The starting design was a helical minibinder of 75 residues, set against the RNA-binding protein KhpA from a Thermoleophilia bacterium.

Target sequence: MGERSGQIADYVQYVVEQLVENQDAVNVTEQVEGEDLYVDIEVDQPDRGRVIGKNGRLIRSLRVVVRAAAGRDGSTAHVELVEDDDEPAAQGGDETPAADEAAASEA

Starting binder: GPSPEERREAEELFAEFDRLQDRFERKIERRGFGVEAAVRLLAFVLKVNKYADYGEPEALEALRDNVEELREAAR

Predicted structure:
Amino acid sequence: MGERSGQIADYVQYVVEQLVENQDAVNVTEQVEGEDLYVDIEVDQPDRGRVIGKNGRLIRSLRVVVRAAAGRDGSTAHVELVEDDDEPAAQGGDETPAADEAAASEA
Amino acid sequence: GPSPEERREAEELFAEFDRLQDRFERKIERRGFGVEAAVRLLAFVLKVNKYADYGEPEALEALRDNVEELREAAR
């Protein structure tokens, strides 16, 4: 086992930084649990679409690369673009609803 | 923006790309396919997303070329 924890996260960080406008908000973490590798990607809210790509093609391809890299060691990779907004499960949303902006840049 | 014919062609090429991407993903799952091949897929998708509007003449041509390259790589 290599001693460079976070090597895959470093690669993902670099790639995501090439896609976004606000590089300072990019945060990629990597956690190993047994044979599972968890990669979580955070970006500034306006940059989420840039990482997802049209019809999700970009995030799917990024996942393919990460799975290929993890699979060389027999690990199973789980890649997520983390939600940083309010969660409807735990809190009643008392902030101004912004549900109408979510589709504007996609359509 | 793109003409109706250009839009239809782009949609067909994107559908072909989606099928090729699935095939590539299955190859990786079965064999632990090399990272270089996976990076090539990512590079192709990055190009396609830069031309996402495909209203530019160069974008459609690039999409055609990249689908063909992916088709060869997925073999």
């Amino acid at each position: 086992m290599g001693e460079r924890s976070g090597q895959i996260a470093d690669y993902v960080q670099y790639v995501v930084e090439q896609l976004v406008e606000n590089q300072d908000a990019v945060n990629v973490t990597e956690q190993v649990e047994g044979e599972d590798l968890y990669v979580d990607i955070e970006v500034d809210q306006p940059d989420r679409g840039r990482v997802i790509g049209k019809n999700g093609r970009l995030i799917r391809s990024l996942r393919v690369v990460v799975r290929a890299a993890a699979g060389r060691d027999g690990s199973t990779a789980h890649v997520e673009l983390v939600e940083d907004d309010d969660e409807p499960a735990a809190q009643g949303g008392d902030e101004t609803p912004a549900a109408d902006e979510a589709a504007a840049s996609e359509a | 923006g793109p003409s109706p014919e250009e839009r239809r062609e782009a949609e067909e090429l994107f559908a072909e790309f989606d099928r090729l991407q699935d095939r590539f993903e299955r190859k990786i799952e079965r064999r632990g396919f090399g990272v270089e091949a996976a990076v090539r897929l990512l590079a192709f998708v990055l190009k396609v997303n830069k031309y996402a509007d495909y209203g530019e003449p160069e974008a459609l041509e690039a999409l055609r070329d990249n689908v063909e390259e992916l088709r060869e790589a997925a073999r």

All structures and binding outcomes were computed, not measured. Residues belong to the binder unless marked as the target's.

Helix 1 supplied charge pairs, with D18 meeting target R57, D22 and E25 meeting target R60, and E29 meeting target R67. F14 and F17 also rested against target R57, Q21 hydrogen-bonded to target S61, and I28 touched target V64. Helix 2 laid V35, A38, L41, L42, V45 and L46 across a largely hydrophobic surface that included target V15, L19, L58, L62, V64, V65, A68 and A69. Further along, N49 hydrogen-bonded to the backbone of target K54.

## Candidate 1

When D22P and L46A were made, predicted binding fell sharply. No reliable binding arrangement emerged. D22 had paired with target R60, and L46 had covered target L19 and L58. Proline removes the charge and tends to break helices, while alanine shortens a hydrophobic side chain, so either could have been responsible.

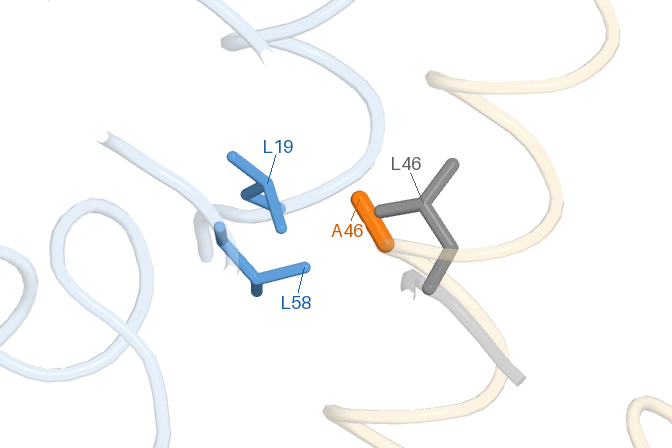
L46A beside target L19 and L58, with the old side chain in gray, the new one in orange and target residues in blue. Dashes in these pictures mark polar contacts in a single prediction; the discussion ignores those that don't recur across predictions.

## Candidate 2

Following L46I, the complex was predicted to be more stable, and this became the best design so far. Isoleucine kept the contacts with target L19 and L58, while Q21 lost its hydrogen bond to target S61. The different branching may have fitted better, but the contacts did not explain the gain.

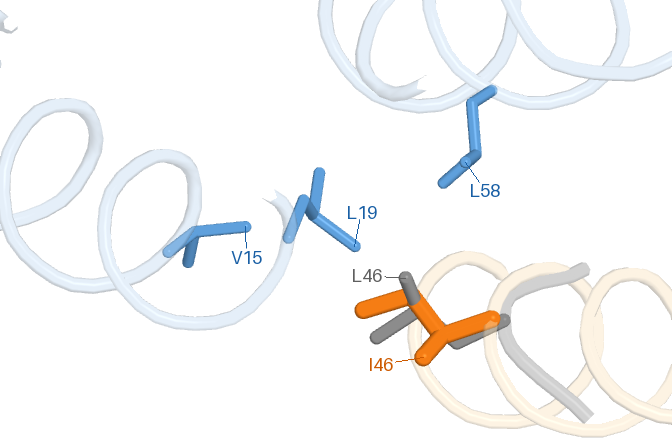
L46I with target V15, L19 and L58.

## Candidate 3

F14L, V35I, A38V and I46L left a much weaker predicted binder, which could not be placed with confidence. I46L undid the previous gain, and F14 had only grazed target R57. The other mutations added bulk where V35 had met target A68, A69 and R72 and A38 had met target V64 and V65, possibly crowding the interface.

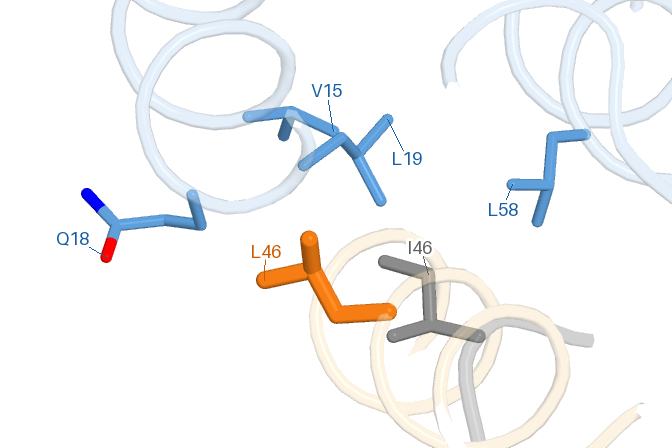
I46L with target V15, Q18, L19 and L58.

## Candidate 4

With F17Q and A38L, predicted binding dropped steeply, and the binder's position became uncertain. Glutamine removed the ring that had lain against target R57. Leucine may have been too large for the space alanine occupied beside target V64 and V65, though the two effects were not separated.

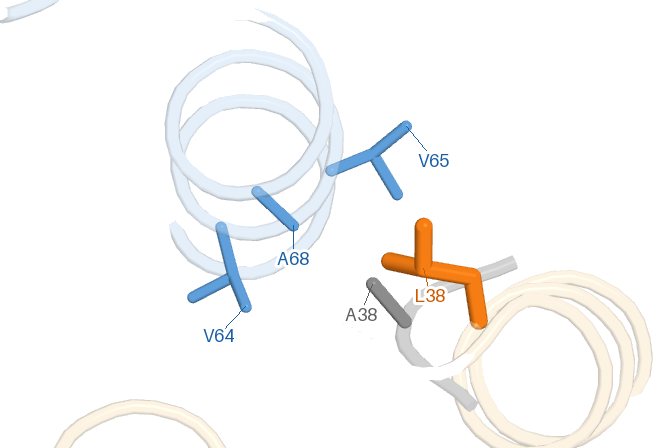
A38L overlaid on the earlier design's pose, with target V64, V65 and A68.

## Candidate 5

Following E25K and A38N, the modelled complex was far less stable and had no dependable geometry. E25 had formed a salt bridge with target R60, which lysine would be expected to repel. Asparagine introduced a larger, polar group where alanine had faced the hydrophobic target V64 and V65.

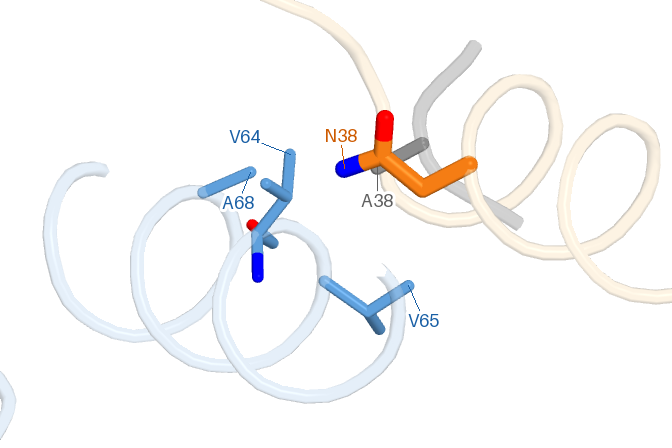
A38N overlaid on the earlier design's pose, with target V64, V65 and A68.

## Candidate 6

Q21D and L41Y made the binder much weaker in prediction, with no convincing placement. Q21 had only brushed target R57, R60 and S61, and L41 had scarcely reached target S61, so lost contacts explained little. Burying a charge or a bulky ring near that serine may have been costly.

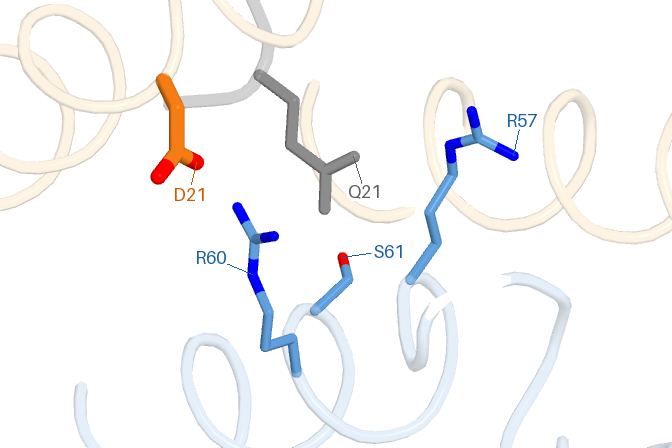
Q21D overlaid on the earlier design's pose, with target R57, R60 and S61.

## Candidate 7

When I28T and L42F were introduced, computed binding went down markedly, and no trustworthy complex formed. L42 had nestled among target Y11, V15, S61, L62 and V65, a site that may not accommodate a rigid phenyl ring. Threonine also offered less hydrophobic surface than I28 had presented to target V64.

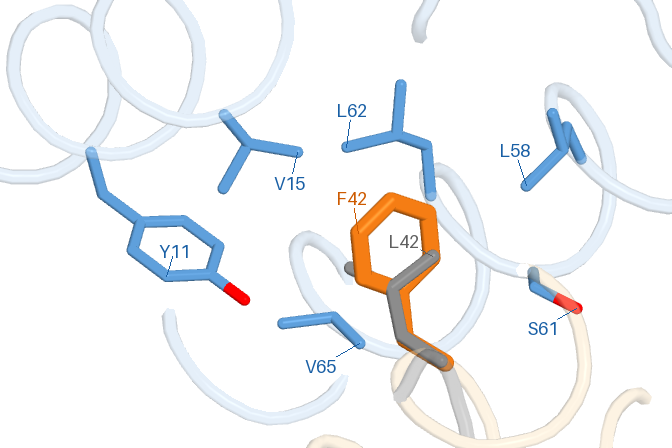
L42F with target Y11, V15, L58, S61, L62 and V65.

## Candidate 8

Following F17Y and N49Q, predicted stability was much lower, and the binding mode was unresolved. Tyrosine added a hydroxyl to the ring beside target R57. Glutamine lengthened a side chain that had touched target G53 and L58 and bonded to the backbone of target K54. These contacts did not reveal why such conservative mutations cost so much.

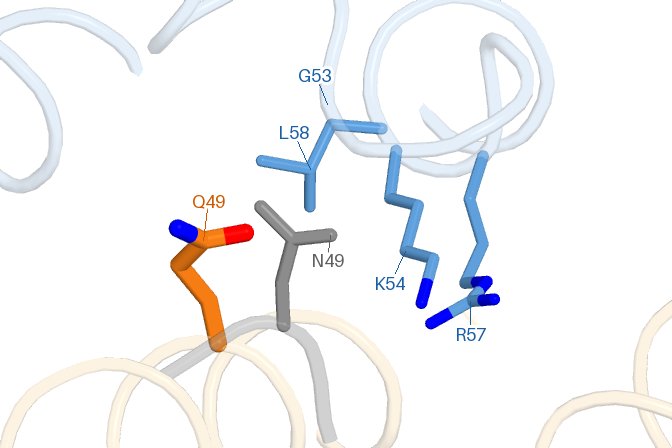
N49Q with target G53, K54, R57 and L58.

## Candidate 9

D18W and I46Y left a far weaker predicted binder, without a reliable position on the target. Tryptophan removed the charge that had paired with target R57. Tyrosine may have been too bulky or too polar for the patch of target L19 and L58 that isoleucine had covered.

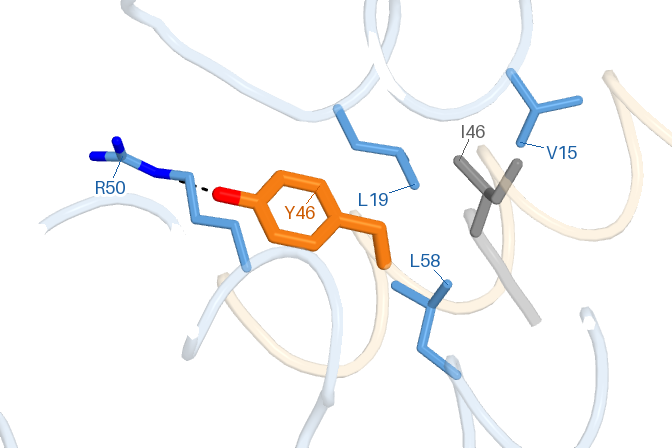
I46Y with target V15, L19, R50 and L58.

## Candidate 10

With F14L, F24Y, V39Q and N49Q, predicted binding went up, and all four were carried forward. Q39 retained valine's contact with target V65 and also reached target Y11. Q49 preserved asparagine's contacts, L14 still only skimmed target R57, and Y24 made no steady contact. I46 lost touch with target L58.

The longer reach at position 39 may have helped, but no mutation was isolated. The tolerance of N49Q here pointed toward F17Y as the problem in candidate 8.

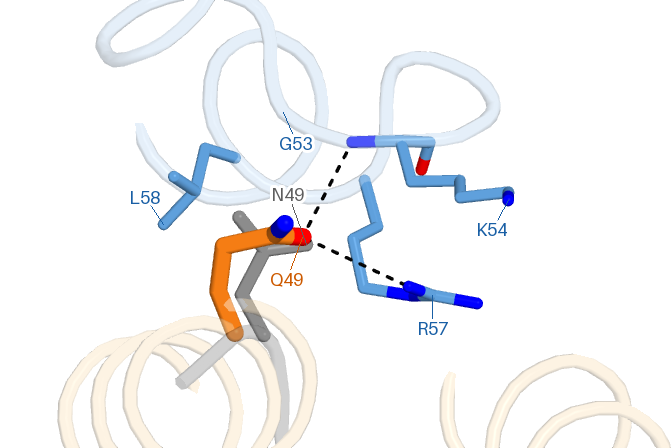
N49Q among target G53, K54, R57 and L58.

## Candidate 11

Following F33L and G55A, the modelled complex was more stable, and both mutations were kept. Neither loop position touched the target consistently before or after. An effect on the binder's own shape was possible, since alanine restricts a backbone more than glycine does, but the contacts offered no explanation.

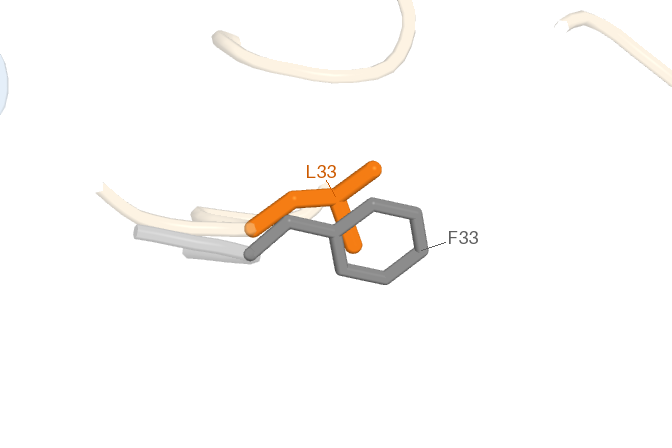
F33L, with no target residue near enough to draw.

## Candidate 12

Q21M and D53E left an about equally good predicted binder and were not adopted. Methionine lay against target R57 instead of bonding to its backbone, and E53 lacked the salt bridge that D53 had made with target K54. The E25 and E29 salt bridges also disappeared, as did the contact of I28 with target V64. New packing may have compensated, as L41 met target S61 and V64 and L42 met target L58.

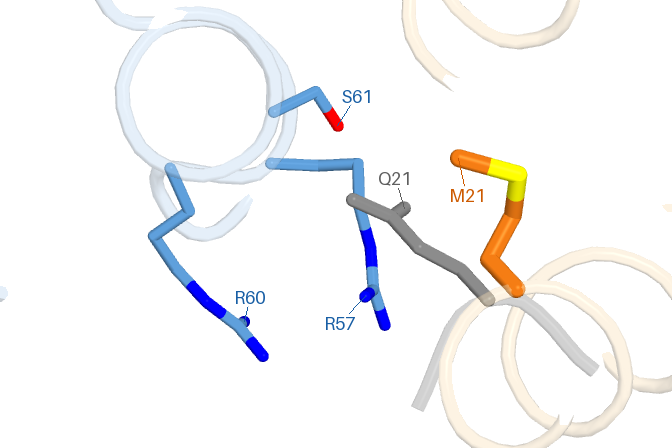
Q21M with target R57, R60 and S61.

## Candidate 13

When L14F, D18W, I28S and V35I were made, predicted binding went down. W18 leaned on target R57 without the former salt bridge, and F14 had no steady contact. S28 touched target R67 as well as V64, whereas I35 kept target A69 but lost target A68 and R72. E29 also lost its pairing with target R67, and L42 its backbone hydrogen bond to target S61.

Weaker charge pairing plausibly contributed. Because a defined complex survived D18W and V35I, suspicion for the earlier losses shifted somewhat toward I46Y and A38V.

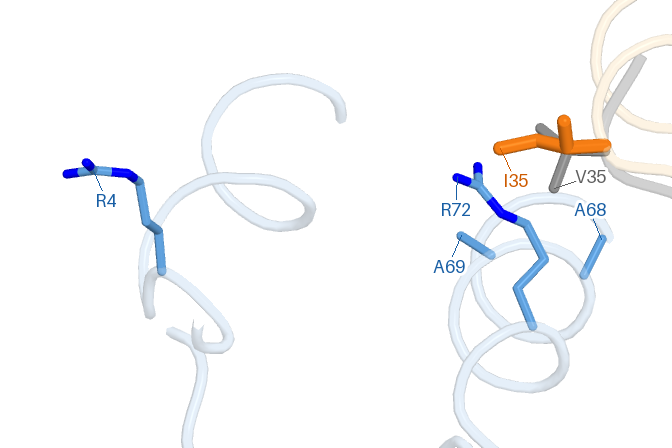
V35I with target R4, A68, A69 and R72.

## Candidate 14

Following F44I and A73L, the complex was computed to be more stable, giving a new best design so far. Position 44 in helix 2 and position 73 in helix 3 made no lasting target contact in either form. Any benefit was presumably indirect, perhaps through packing between the binder's helices.

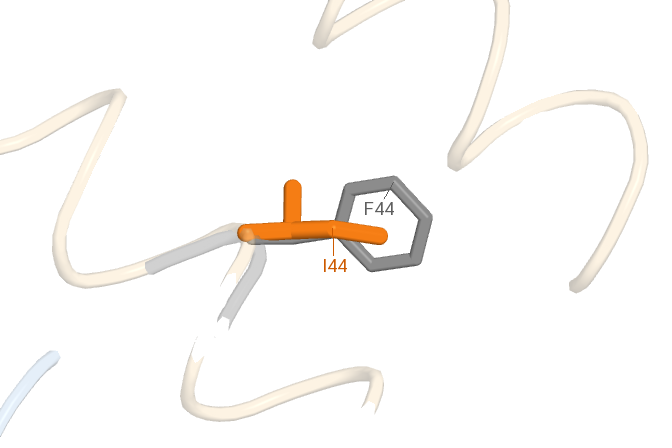
F44I, with no target residue within drawing range.

## Candidate 15

E6Q and N66D left predicted affinity about the same and were not retained. One removed a negative charge from helix 1 and the other added one to helix 3. Neither site engaged the target before or after, consistent with the neutral result.

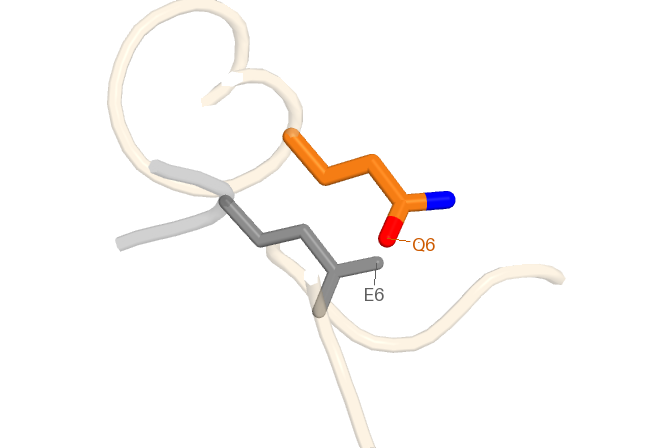
E6Q, with no target residue close enough to show.

## Candidate 16

With E25W and V45N, predicted binding fell far below that of the best design so far. W25 lay against target R60 and V64 but could not keep the salt bridge. V45 had touched target R57, L58 and S61, whereas N45 reached only target L58, suggesting that a polar amide suited this site poorly. Q21 and L42 also lost their hydrogen bonds to the target, and I28 its contact with target V64.

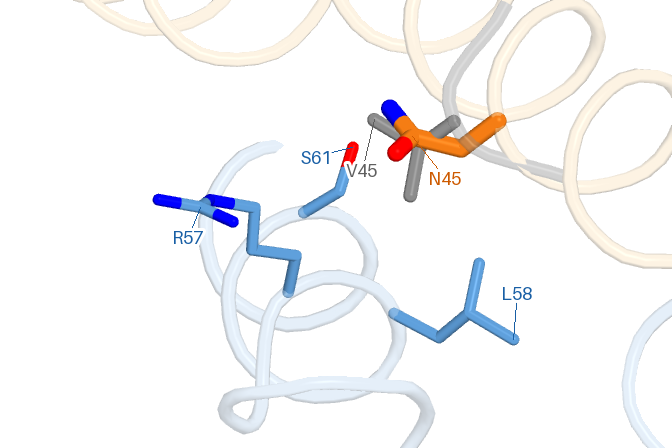
V45N with target R57, L58 and S61.

## Candidate 17

Q39R and L41V left a stronger predicted binder, and both were kept. Arginine, like glutamine, lay against target Y11 and V65, and V41 remained marginal beside target S61. E25 exchanged its salt bridge with target R60 for packing and a hydrogen bond at target S61. E29 gained contact with target V64 as I28 lost it, and V45 no longer touched target S61. The smaller valine may have let helix 1 settle differently, although neither mutation was tested alone.

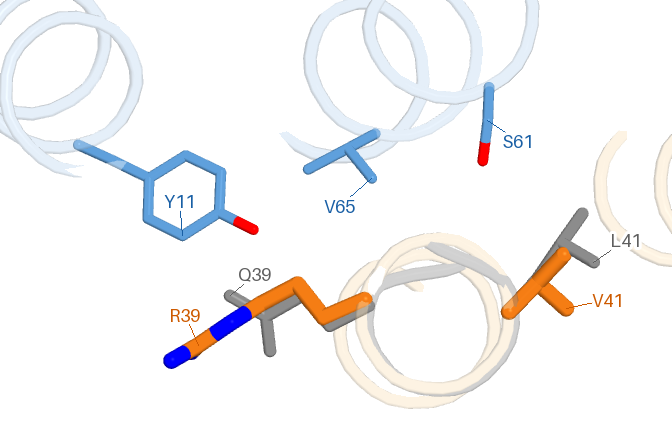
Q39R and L41V with target Y11, S61 and V65.

## Final design

Candidate 17 was the best design overall and was predicted to bind far better than the start. It carried F14L, F24Y, F33L, V39R, L41V, F44I, L46I, N49Q, G55A and A73L, and its interface was modelled with confidence.

Final sequence: GPSPEERREAEELLAEFDRLQDRYERKIERRGLGVEAARRVLAIVIKVQKYADYAEPEALEALRDNVEELRELAR

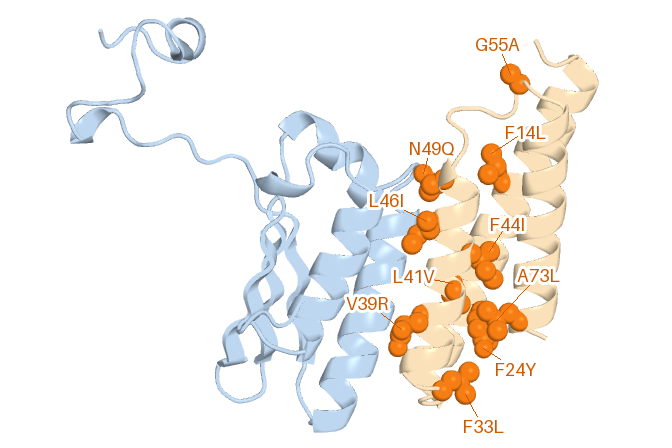
The whole final complex, with the target in pale blue, the binder in pale orange and side chains that differ from the start as orange spheres.

## What the predictions favored

The predictions favored compact aliphatic side chains along helix 2. V35 met target A68 and A69, the small A38 faced target V64 and V65, and L42 sat among target V15, S61, L62 and V65. V45 covered target R57 and L58, while I46 met target L19. Isoleucine over leucine at position 46 was the only preference isolated by a single mutation.

Around this strip, the favored side chains were polar. D18 and E29 supplied negative charges for target R57 and R67, E25 hydrogen-bonded to target S61, and the amides of Q21 and Q49 bonded to target R57. A long side chain at position 39 spanned target Y11 and V65, and the backbone of A52 bonded to target K54. Some gains came entirely from positions outside the interface.

The predictions disfavored candidates that enlarged A38, put aromatic rings at positions 41, 42 or 46, made V45 polar, replaced F17, or exchanged the acids of helix 1 for proline, lysine or tryptophan. Each of these mutations came with others, so the individual cautions remain inferences.